Shaping a minibinder against an archaeal RNA-binding protein

The target is an RNA-binding protein from Archaea, or possibly one domain of it. The binding site spans several strands and their neighboring helices and loops, mixing greasy side chains with many arginines.

Target sequence: MRGARKMRIARRMASQSPTIRIGKAGITQGLVDEVSKQLDKRRVVKLRVLKSFLAEKTVEDVAADLARKTGSTLVEVRGHTFVLYRRRRLARRSK

The starting minibinder, 63 residues long: DENEDEEEVLFTLTPISEKTGRRVRRYFYVRESIVRRIERESENFLAGLLDYLHDNYEGFLEQ

The two are predicted to dock like this:
Amino acid sequence: MRGARKMRIARRMASQSPTIRIGKAGITQGLVDEVSKQLDKRRVVKLRVLKSFLAEKTVEDVAADLARKTGSTLVEVRGHTFVLYRRRRLARRSK
Amino acid sequence: DENEDEEEVLFTLTPISEKTGRRVRRYFYVRESIVRRIERESENFLAGLLDYLHDNYEGFLEQ
């Protein structure tokens, strides 16, 4: 059987992403704007849902909601964290 | 298959199934040469890998 190297590669990728925290205020417009900006820049964003917010919603619900609001794709859920992905957009810029 | 000349790297993802709302483990085998190319060409490896999977696996994140 061929050995898998998934653990090394997956852990490296996770550790390279900045983590945005979602606390008691939940998914605010400010959070959506920040996540969308990071998705434009990095295309991949890792988020952590703090326990203070989990009393009302599961990580799954939070992740799905934020993905819809940012127009991104939920690719990973682990513990209280999740990863969003969005393909690069060719936006009109001053230049 | 003992003549394959290239190892594969296994990638796993755990998205949410739209049908069930539950976590679902997905598995993708990618040839090592492709992994190395993504590493060379991408500023963010995970983004590059996800782009490759999106472009090469129909229904990539549909559950």

The binder meets this site mainly with its first strand and second helix. All structures and outcomes here are model predictions, with no binding measured in the lab. Each round edits the baseline, meaning the best design so far, and is judged against it.

Q: What happens with alanine in place of the binder's Glu4 and leucine in place of Glu32?

A: The pair is predicted to be tolerated, with no real change. Glu4, in a loop, stops touching the target's Arg2, and Glu32, in the first helix, gives up its salt bridge to the target's Arg5. Neither contact seems essential here. The baseline stays.

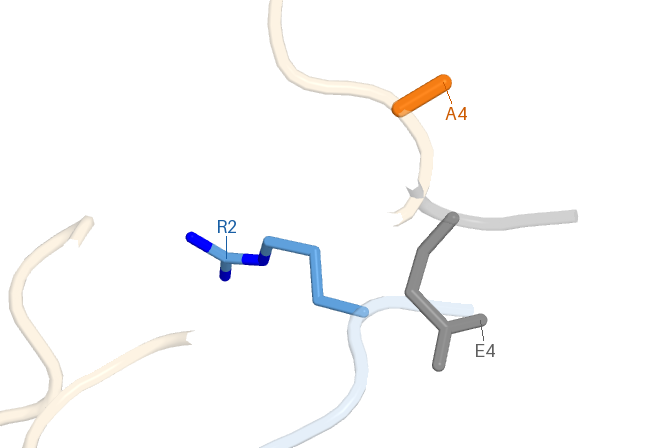
Alanine in place of Glu4 near the target's Arg2, with the old side chain gray, the new one orange and target residues blue. These views use one predicted model apiece and draw its polar contacts as dashes; the description keeps to bonds found in a majority of the models.

Q: What about valine in place of Ala47, in the binder's second helix?

A: The modelled interaction gets stronger. Alanine rests on the target's Arg43, while the larger valine also reaches Val44. The pose shifts, adding a backbone hydrogen bond from binder Glu8 to target Lys6 but breaking the salt bridge from binder Asp55 to target Arg87. The extra bulk plausibly seats the helix better, and Val47 joins the baseline.

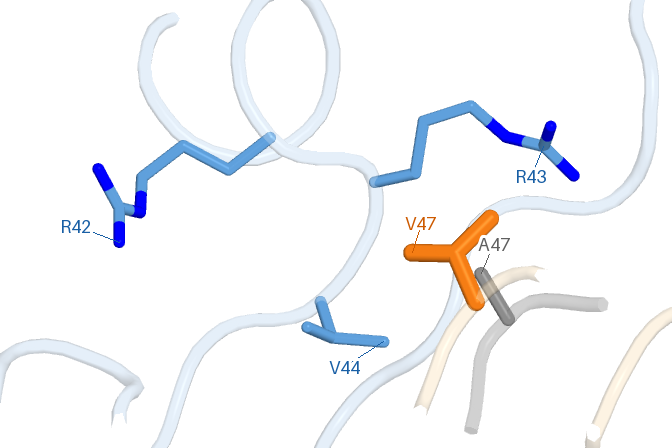
Valine in place of Ala47, beside the target's Arg42, Arg43 and Val44.

Q: How does arginine fare in place of Pro15, in the binder's first strand?

A: It makes a poorer predicted binder. Arginine keeps proline's contact with the target's Val75 and adds a hydrogen bond to the backbone of Leu74. However, the binder's Glu8, Val9 and Leu61 lose their contacts with the target's Lys6, Arg8 and Val75, respectively, which may outweigh the gain. The edit is set aside.

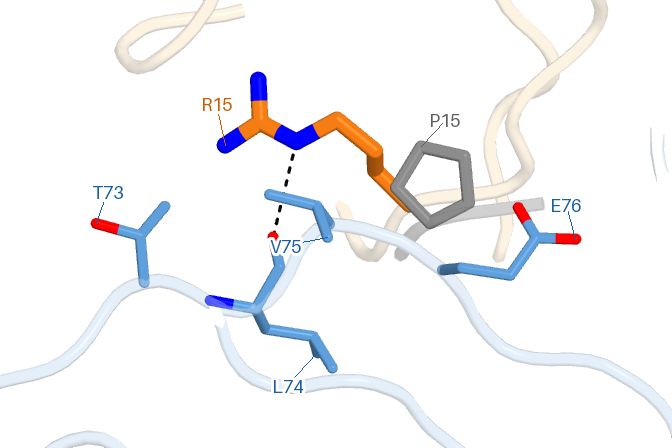
Arginine in place of Pro15, with target residues Thr73 through Glu76.

Q: And arginine in place of Pro15 together with serine in place of Asn44?

A: The calculation disfavors this pair. Arg15 brings the same gain and losses as before. Binder position 44, in a loop, merely trades a graze of the target's Arg42 and Val44 for a graze of Gln16. The baseline is unchanged.

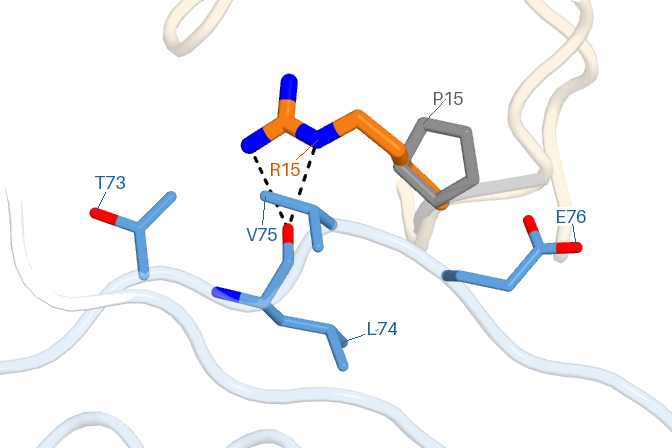
Arginine in place of Pro15 in this double edit, near the target's Thr73, Leu74, Val75 and Glu76.

Q: Suppose the binder takes proline in place of Leu10, arginine in place of Pro15, tyrosine in place of Phe28 and alanine in place of Leu61?

A: This is a better predicted binder, and all four edits carry forward. Proline, lacking an amide hydrogen, loses Leu10's backbone bond to the target's Arg8. Arg15 again bonds to the target's Leu74, Tyr28 makes no lasting contact, and Ala61 largely withdraws from the target's Thr73 and Val75. In a shifted pose, the binder's Phe11, Leu13 and Asn44 engage the target's Ile9, Glu76 and Gln16, respectively. No single edit can take the credit, but Arg15's effect seems to depend on its surroundings.

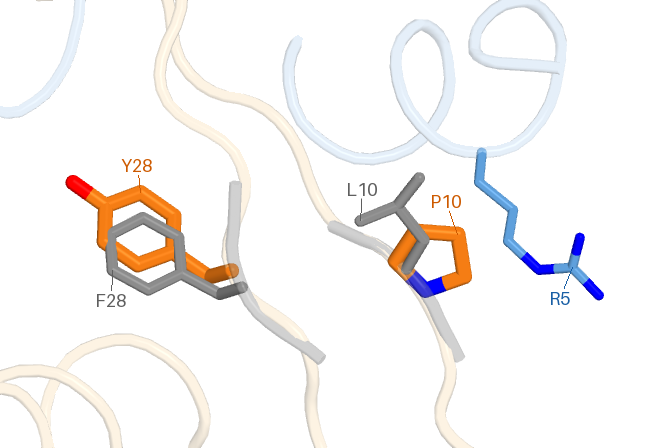
Proline in place of Leu10 and tyrosine in place of Phe28, with the target's Arg5 and the old binder laid onto the new pose.

Q: What comes of leucine in place of Pro10, with serine in place of Asn44?

A: The combination is predicted to be advantageous and becomes the baseline. Where proline only brushes the target's Arg5, leucine forms backbone hydrogen bonds with Arg5 and Met7 and lies against Lys6. Ser44 drops the hydrogen bond to the target's Gln16. Better strand pairing is the likelier explanation, though the edits are not separated here.

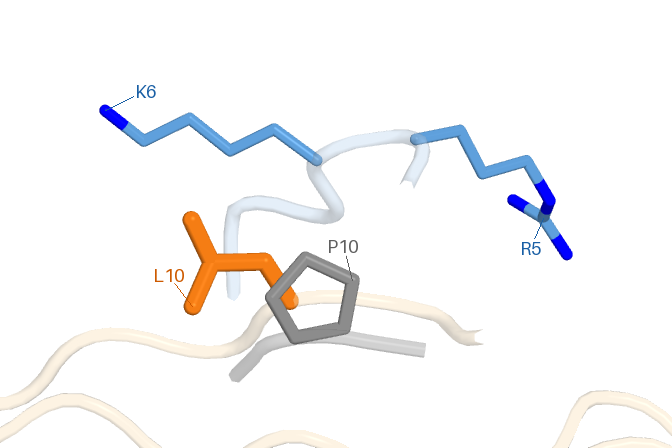
Leucine in place of Pro10, alongside the target's Arg5 and Lys6.

Q: What does isoleucine in place of Val9 do alongside leucine in place of Arg23?

A: The modelled interaction gets much weaker, so the baseline stands. Arg23, on the binder's second strand, makes a salt bridge with the target's Glu60 and a hydrogen bond to the backbone of Gly79. Leucine still touches Glu60 and Val77 but can form neither bond. Position 9 moves from the target's Arg5 to Arg8 as the pose shifts, so either edit could contribute.

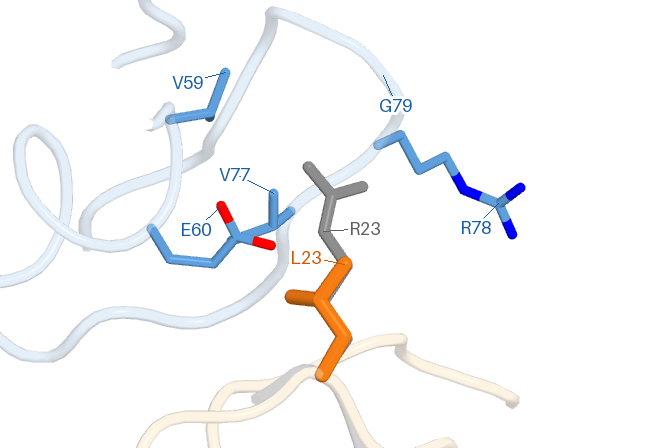
Leucine in place of Arg23, among the target's Val59, Glu60, Val77, Arg78 and Gly79.

Q: How about tyrosine in place of Leu50 and leucine in place of Phe60?

A: The calculation strongly disfavors them, and neither is kept. Tyr50, in the second helix, adds the target's Val44 to leucine's contacts with Val75 and Tyr85, while loop position 60 slides from Val75 to Tyr85. The binder's Leu46 comes off the target's Ile9 and Val44, suggesting that the ring crowds its neighbor.

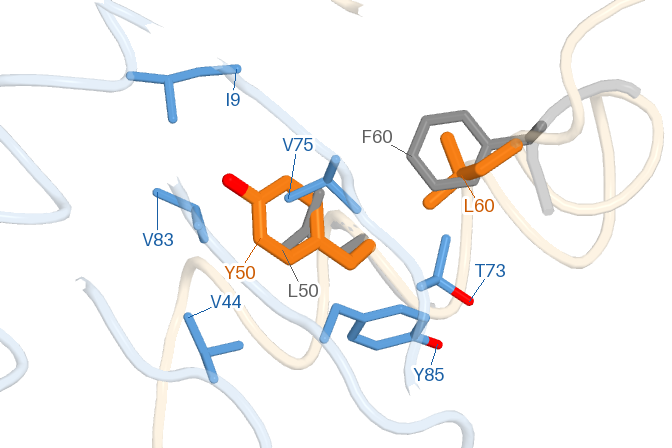
Tyrosine in place of Leu50 and leucine in place of Phe60, with the target's Ile9, Val44, Thr73, Val75, Val83 and Tyr85.

Q: Does lysine in place of Glu4 matter?

A: Predicted binding is essentially unchanged. Glutamate only skims the target's Arg2, and lysine finds no stable partner, so this loop appears indifferent even to a reversed charge. The baseline keeps Glu4.

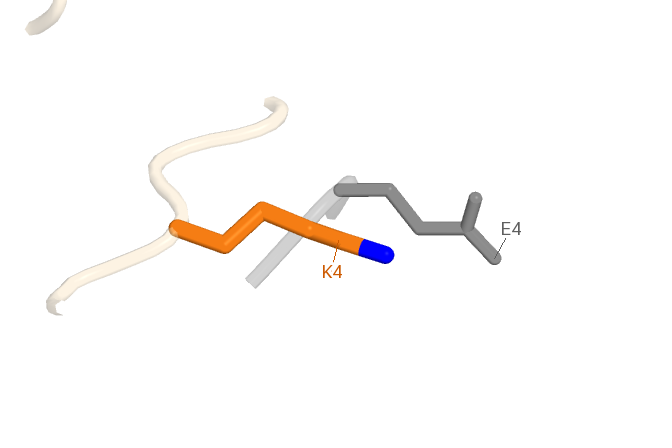
Lysine in place of Glu4, with the old binder laid onto the new pose and no target residue close enough to draw.

Q: What follows from leucine in place of Arg15 and glutamine in place of Phe45?

A: The result is a far poorer predicted binder and is dropped. Leu15 retains the target's Val75 but cannot offer a side-chain hydrogen bond to Leu74. In the second helix, Phe45's ring lies on the target's Met7 and Arg12, whereas polar glutamine scarcely reaches Arg12. The binder's Arg23 also loses its bond to the target's Gly79. Both edits may share the cost.

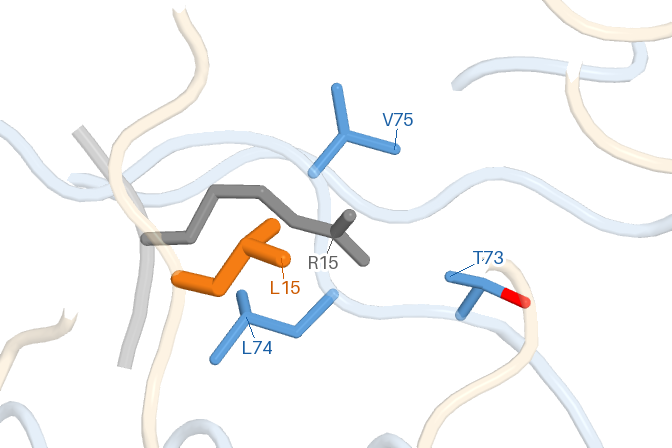
Leucine in place of Arg15, next to the target's Thr73, Leu74 and Val75.

Q: What if the binder has aspartate in place of Glu43, methionine in place of Phe45, glutamine in place of Leu50 and tyrosine in place of Phe60?

A: The set is predicted to be severely damaging, and the baseline holds. The model cannot place this binder reliably, so there are no new contacts to read. Glu43 has no regular partner, but the other three original residues cover the target's Met7, Arg12, Val75 and Tyr85. Disturbing that much nonpolar packing is a plausible cause.

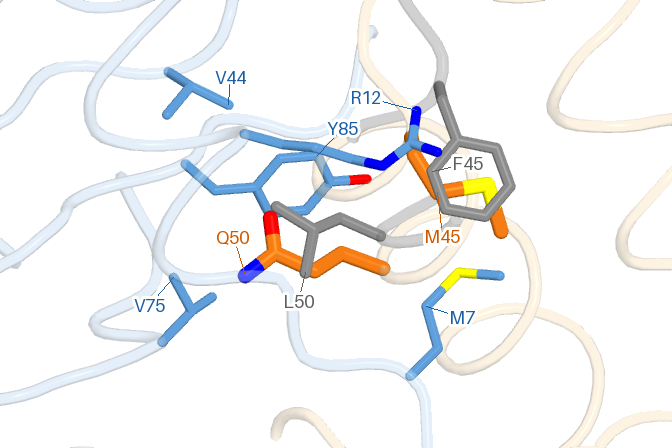
Methionine in place of Phe45 and glutamine in place of Leu50, laid onto the earlier pose with the target's Met7, Arg12, Val44, Val75 and Tyr85.

Q: Where does the design land with tryptophan in place of Asp5, lysine in place of Arg23, phenylalanine in place of Leu50 and tyrosine in place of Gln63?

A: The modelled interaction gets weaker, and none is adopted. Trp5 picks up the target's Arg2, and Phe50 spreads onto Met13 and Val44. Lys23 preserves the salt bridge to the target's Glu60 but loses Val77 and Gly79, while Tyr63 loosens the contact with Leu74. The added packing apparently fails to repay those losses.

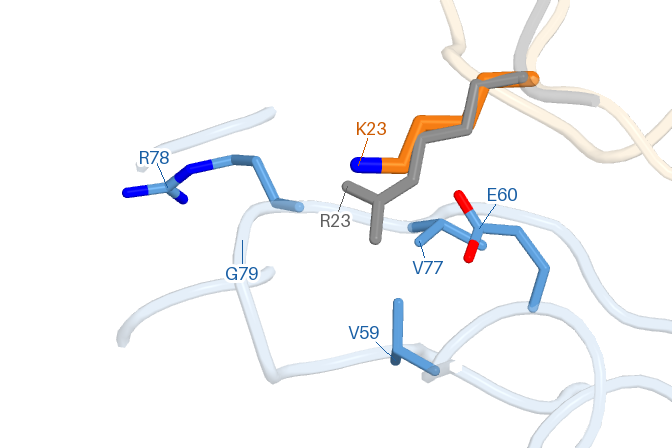
Lysine in place of Arg23, facing the target's Val59, Glu60, Val77, Arg78 and Gly79.

Q: What is the effect of threonine in place of Glu39?

A: The calculation is about neutral on it. Neither side chain at this position in the binder's first helix holds on to the target, which probably explains the indifference. The baseline remains.

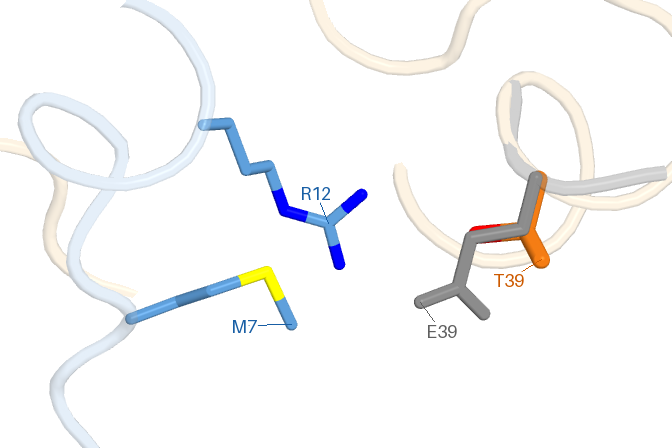
Threonine in place of Glu39, with the target's Met7 and Arg12.

Q: How do lysine in place of Arg23 and methionine in place of Phe45 work together?

A: They are strongly disfavored by the calculation and left behind. Lysine again keeps the bridge to the target's Glu60 while losing Val77 and Gly79. Methionine holds the target's Met7 but releases Arg12. Matching charge or greasiness seems insufficient without the broad, flat groups of arginine and phenylalanine.

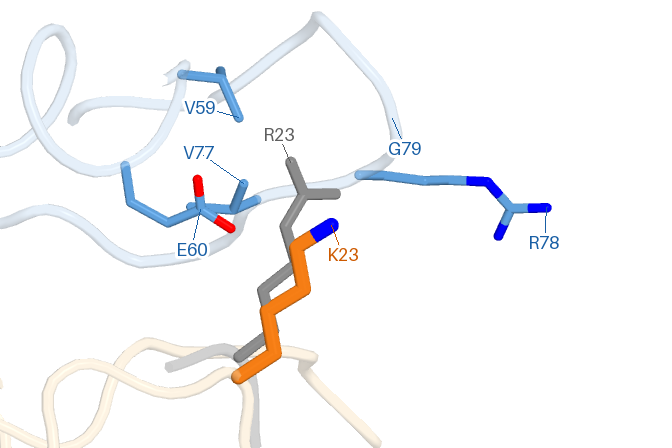
Lysine in place of Arg23 in this double edit, with the target's Val59, Glu60 and Val77 through Gly79.

Q: What happens with alanine in place of Val47?

A: The binder is a poorer predicted one, so valine stays. Both residues touch the target's Arg43, and that contact alone does not explain the difference. The pose shifts, however, pulling the binder's Phe11 and Leu13 off the target's Ile9. As in round 2, valine appears to influence how the whole binder sits.

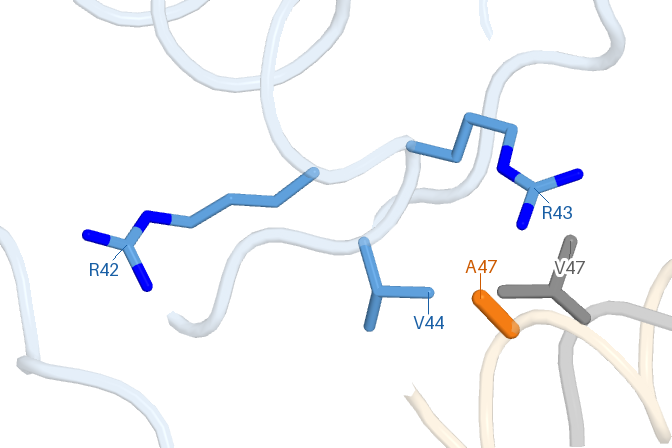
Alanine in place of Val47, beside the target's Arg42, Arg43 and Val44.

Q: What about serine in place of Val9, glutamine in place of Ile16, arginine in place of Leu46 and phenylalanine in place of Leu50?

A: These edits are predicted to be damaging and are not kept. Ser9 lets go of the target's Arg5, and Gln16 gains a hydrogen bond to Glu60's backbone but loses Val77. Arg46 keeps the target's Met13 while leaving Ile9 and Val44, though Phe50 reaches Val44 in the shifted pose. Polar side chains probably suit these greasy surfaces poorly.

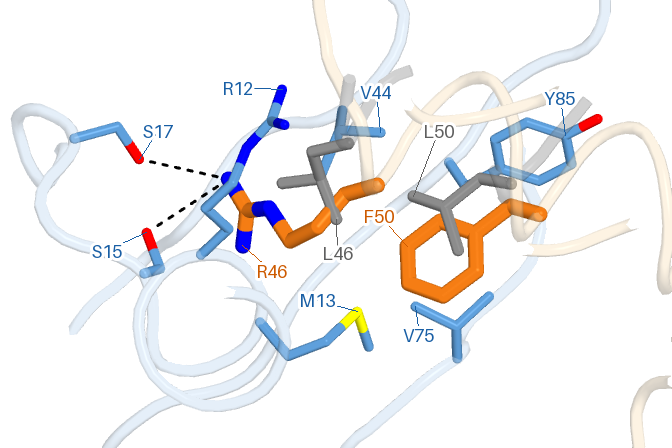
Arginine in place of Leu46 and phenylalanine in place of Leu50, with the target's Arg12, Met13, Ser15, Ser17, Val44, Val75 and Tyr85.

Q: How does the binder fare with valine in place of Glu4, tyrosine in place of Phe11, tyrosine in place of Arg23 and glutamine in place of Glu32?

A: The modelled interaction weakens, leaving the baseline in place. Val4 makes no lasting contact, Tyr11 keeps the target's Ile9 but loses Met7, and Gln32 forfeits the salt bridge to Arg5. Tyr23 hydrogen-bonds to the target's Glu60, without the charge pairing or the link to Gly79. Round 1 tolerates edits at positions 4 and 32, so suspicion falls more on 11 and 23.

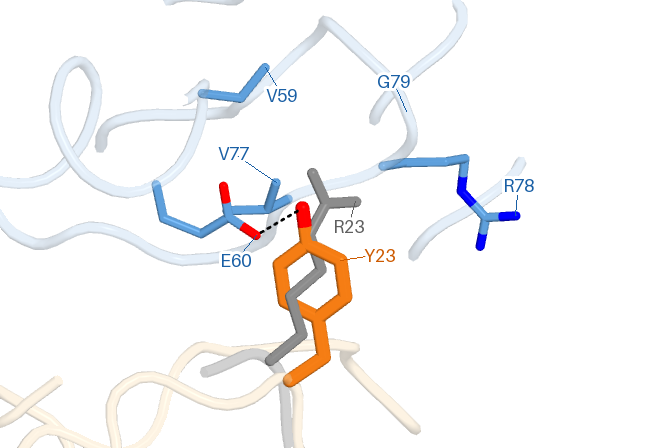
Tyrosine in place of Arg23, near the target's Val59, Glu60, Val77, Arg78 and Gly79.

The best design overall comes from round 6. It is a far better predicted binder than the start, with a confidently modelled interface, and differs by Arg15, Tyr28, Ser44, Val47 and Ala61.

Final sequence: DENEDEEEVLFTLTRISEKTGRRVRRYYYVRESIVRRIERESESFLVGLLDYLHDNYEGFAEQ

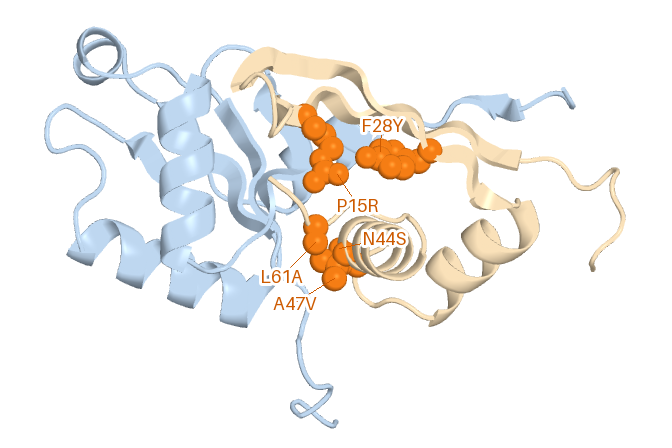
The final complex, with the target pale blue, the binder pale orange and side chains that differ from the start as orange spheres.

So what does this target want? The predictions favor a binder strand that pairs backbone to backbone with the target, through Glu8 and Leu10 along the target's Arg5 to Met7, and through Thr14 at its Val77. They also favor nonpolar binder residues: Phe11, Leu13, Leu46 and Leu49 around the target's Ile9, Ile16 on Leu74 and Val77, Phe45 on Met7 and Arg12, and Leu50 and Phe60 on Val75. Valine over alanine at binder position 47 is the best-supported preference, tested alone in both directions.

Among polar contacts, the model favors the binder's Arg23, which links the target's Glu60 and Gly79. Every variant replacing it fares worse, although each carries other edits. The binder's Asp51 and Asp55 complement the target's Arg43 and Arg87, and its Arg15 is favored only in combination with other changes.

The calculations argue against aromatic or polar replacements for the binder's Leu50, losing the ring at 45, polar residues at 16 and 46, and probably proline at 10, all judged from combined edits. Binder positions 4 and 39 look free to vary.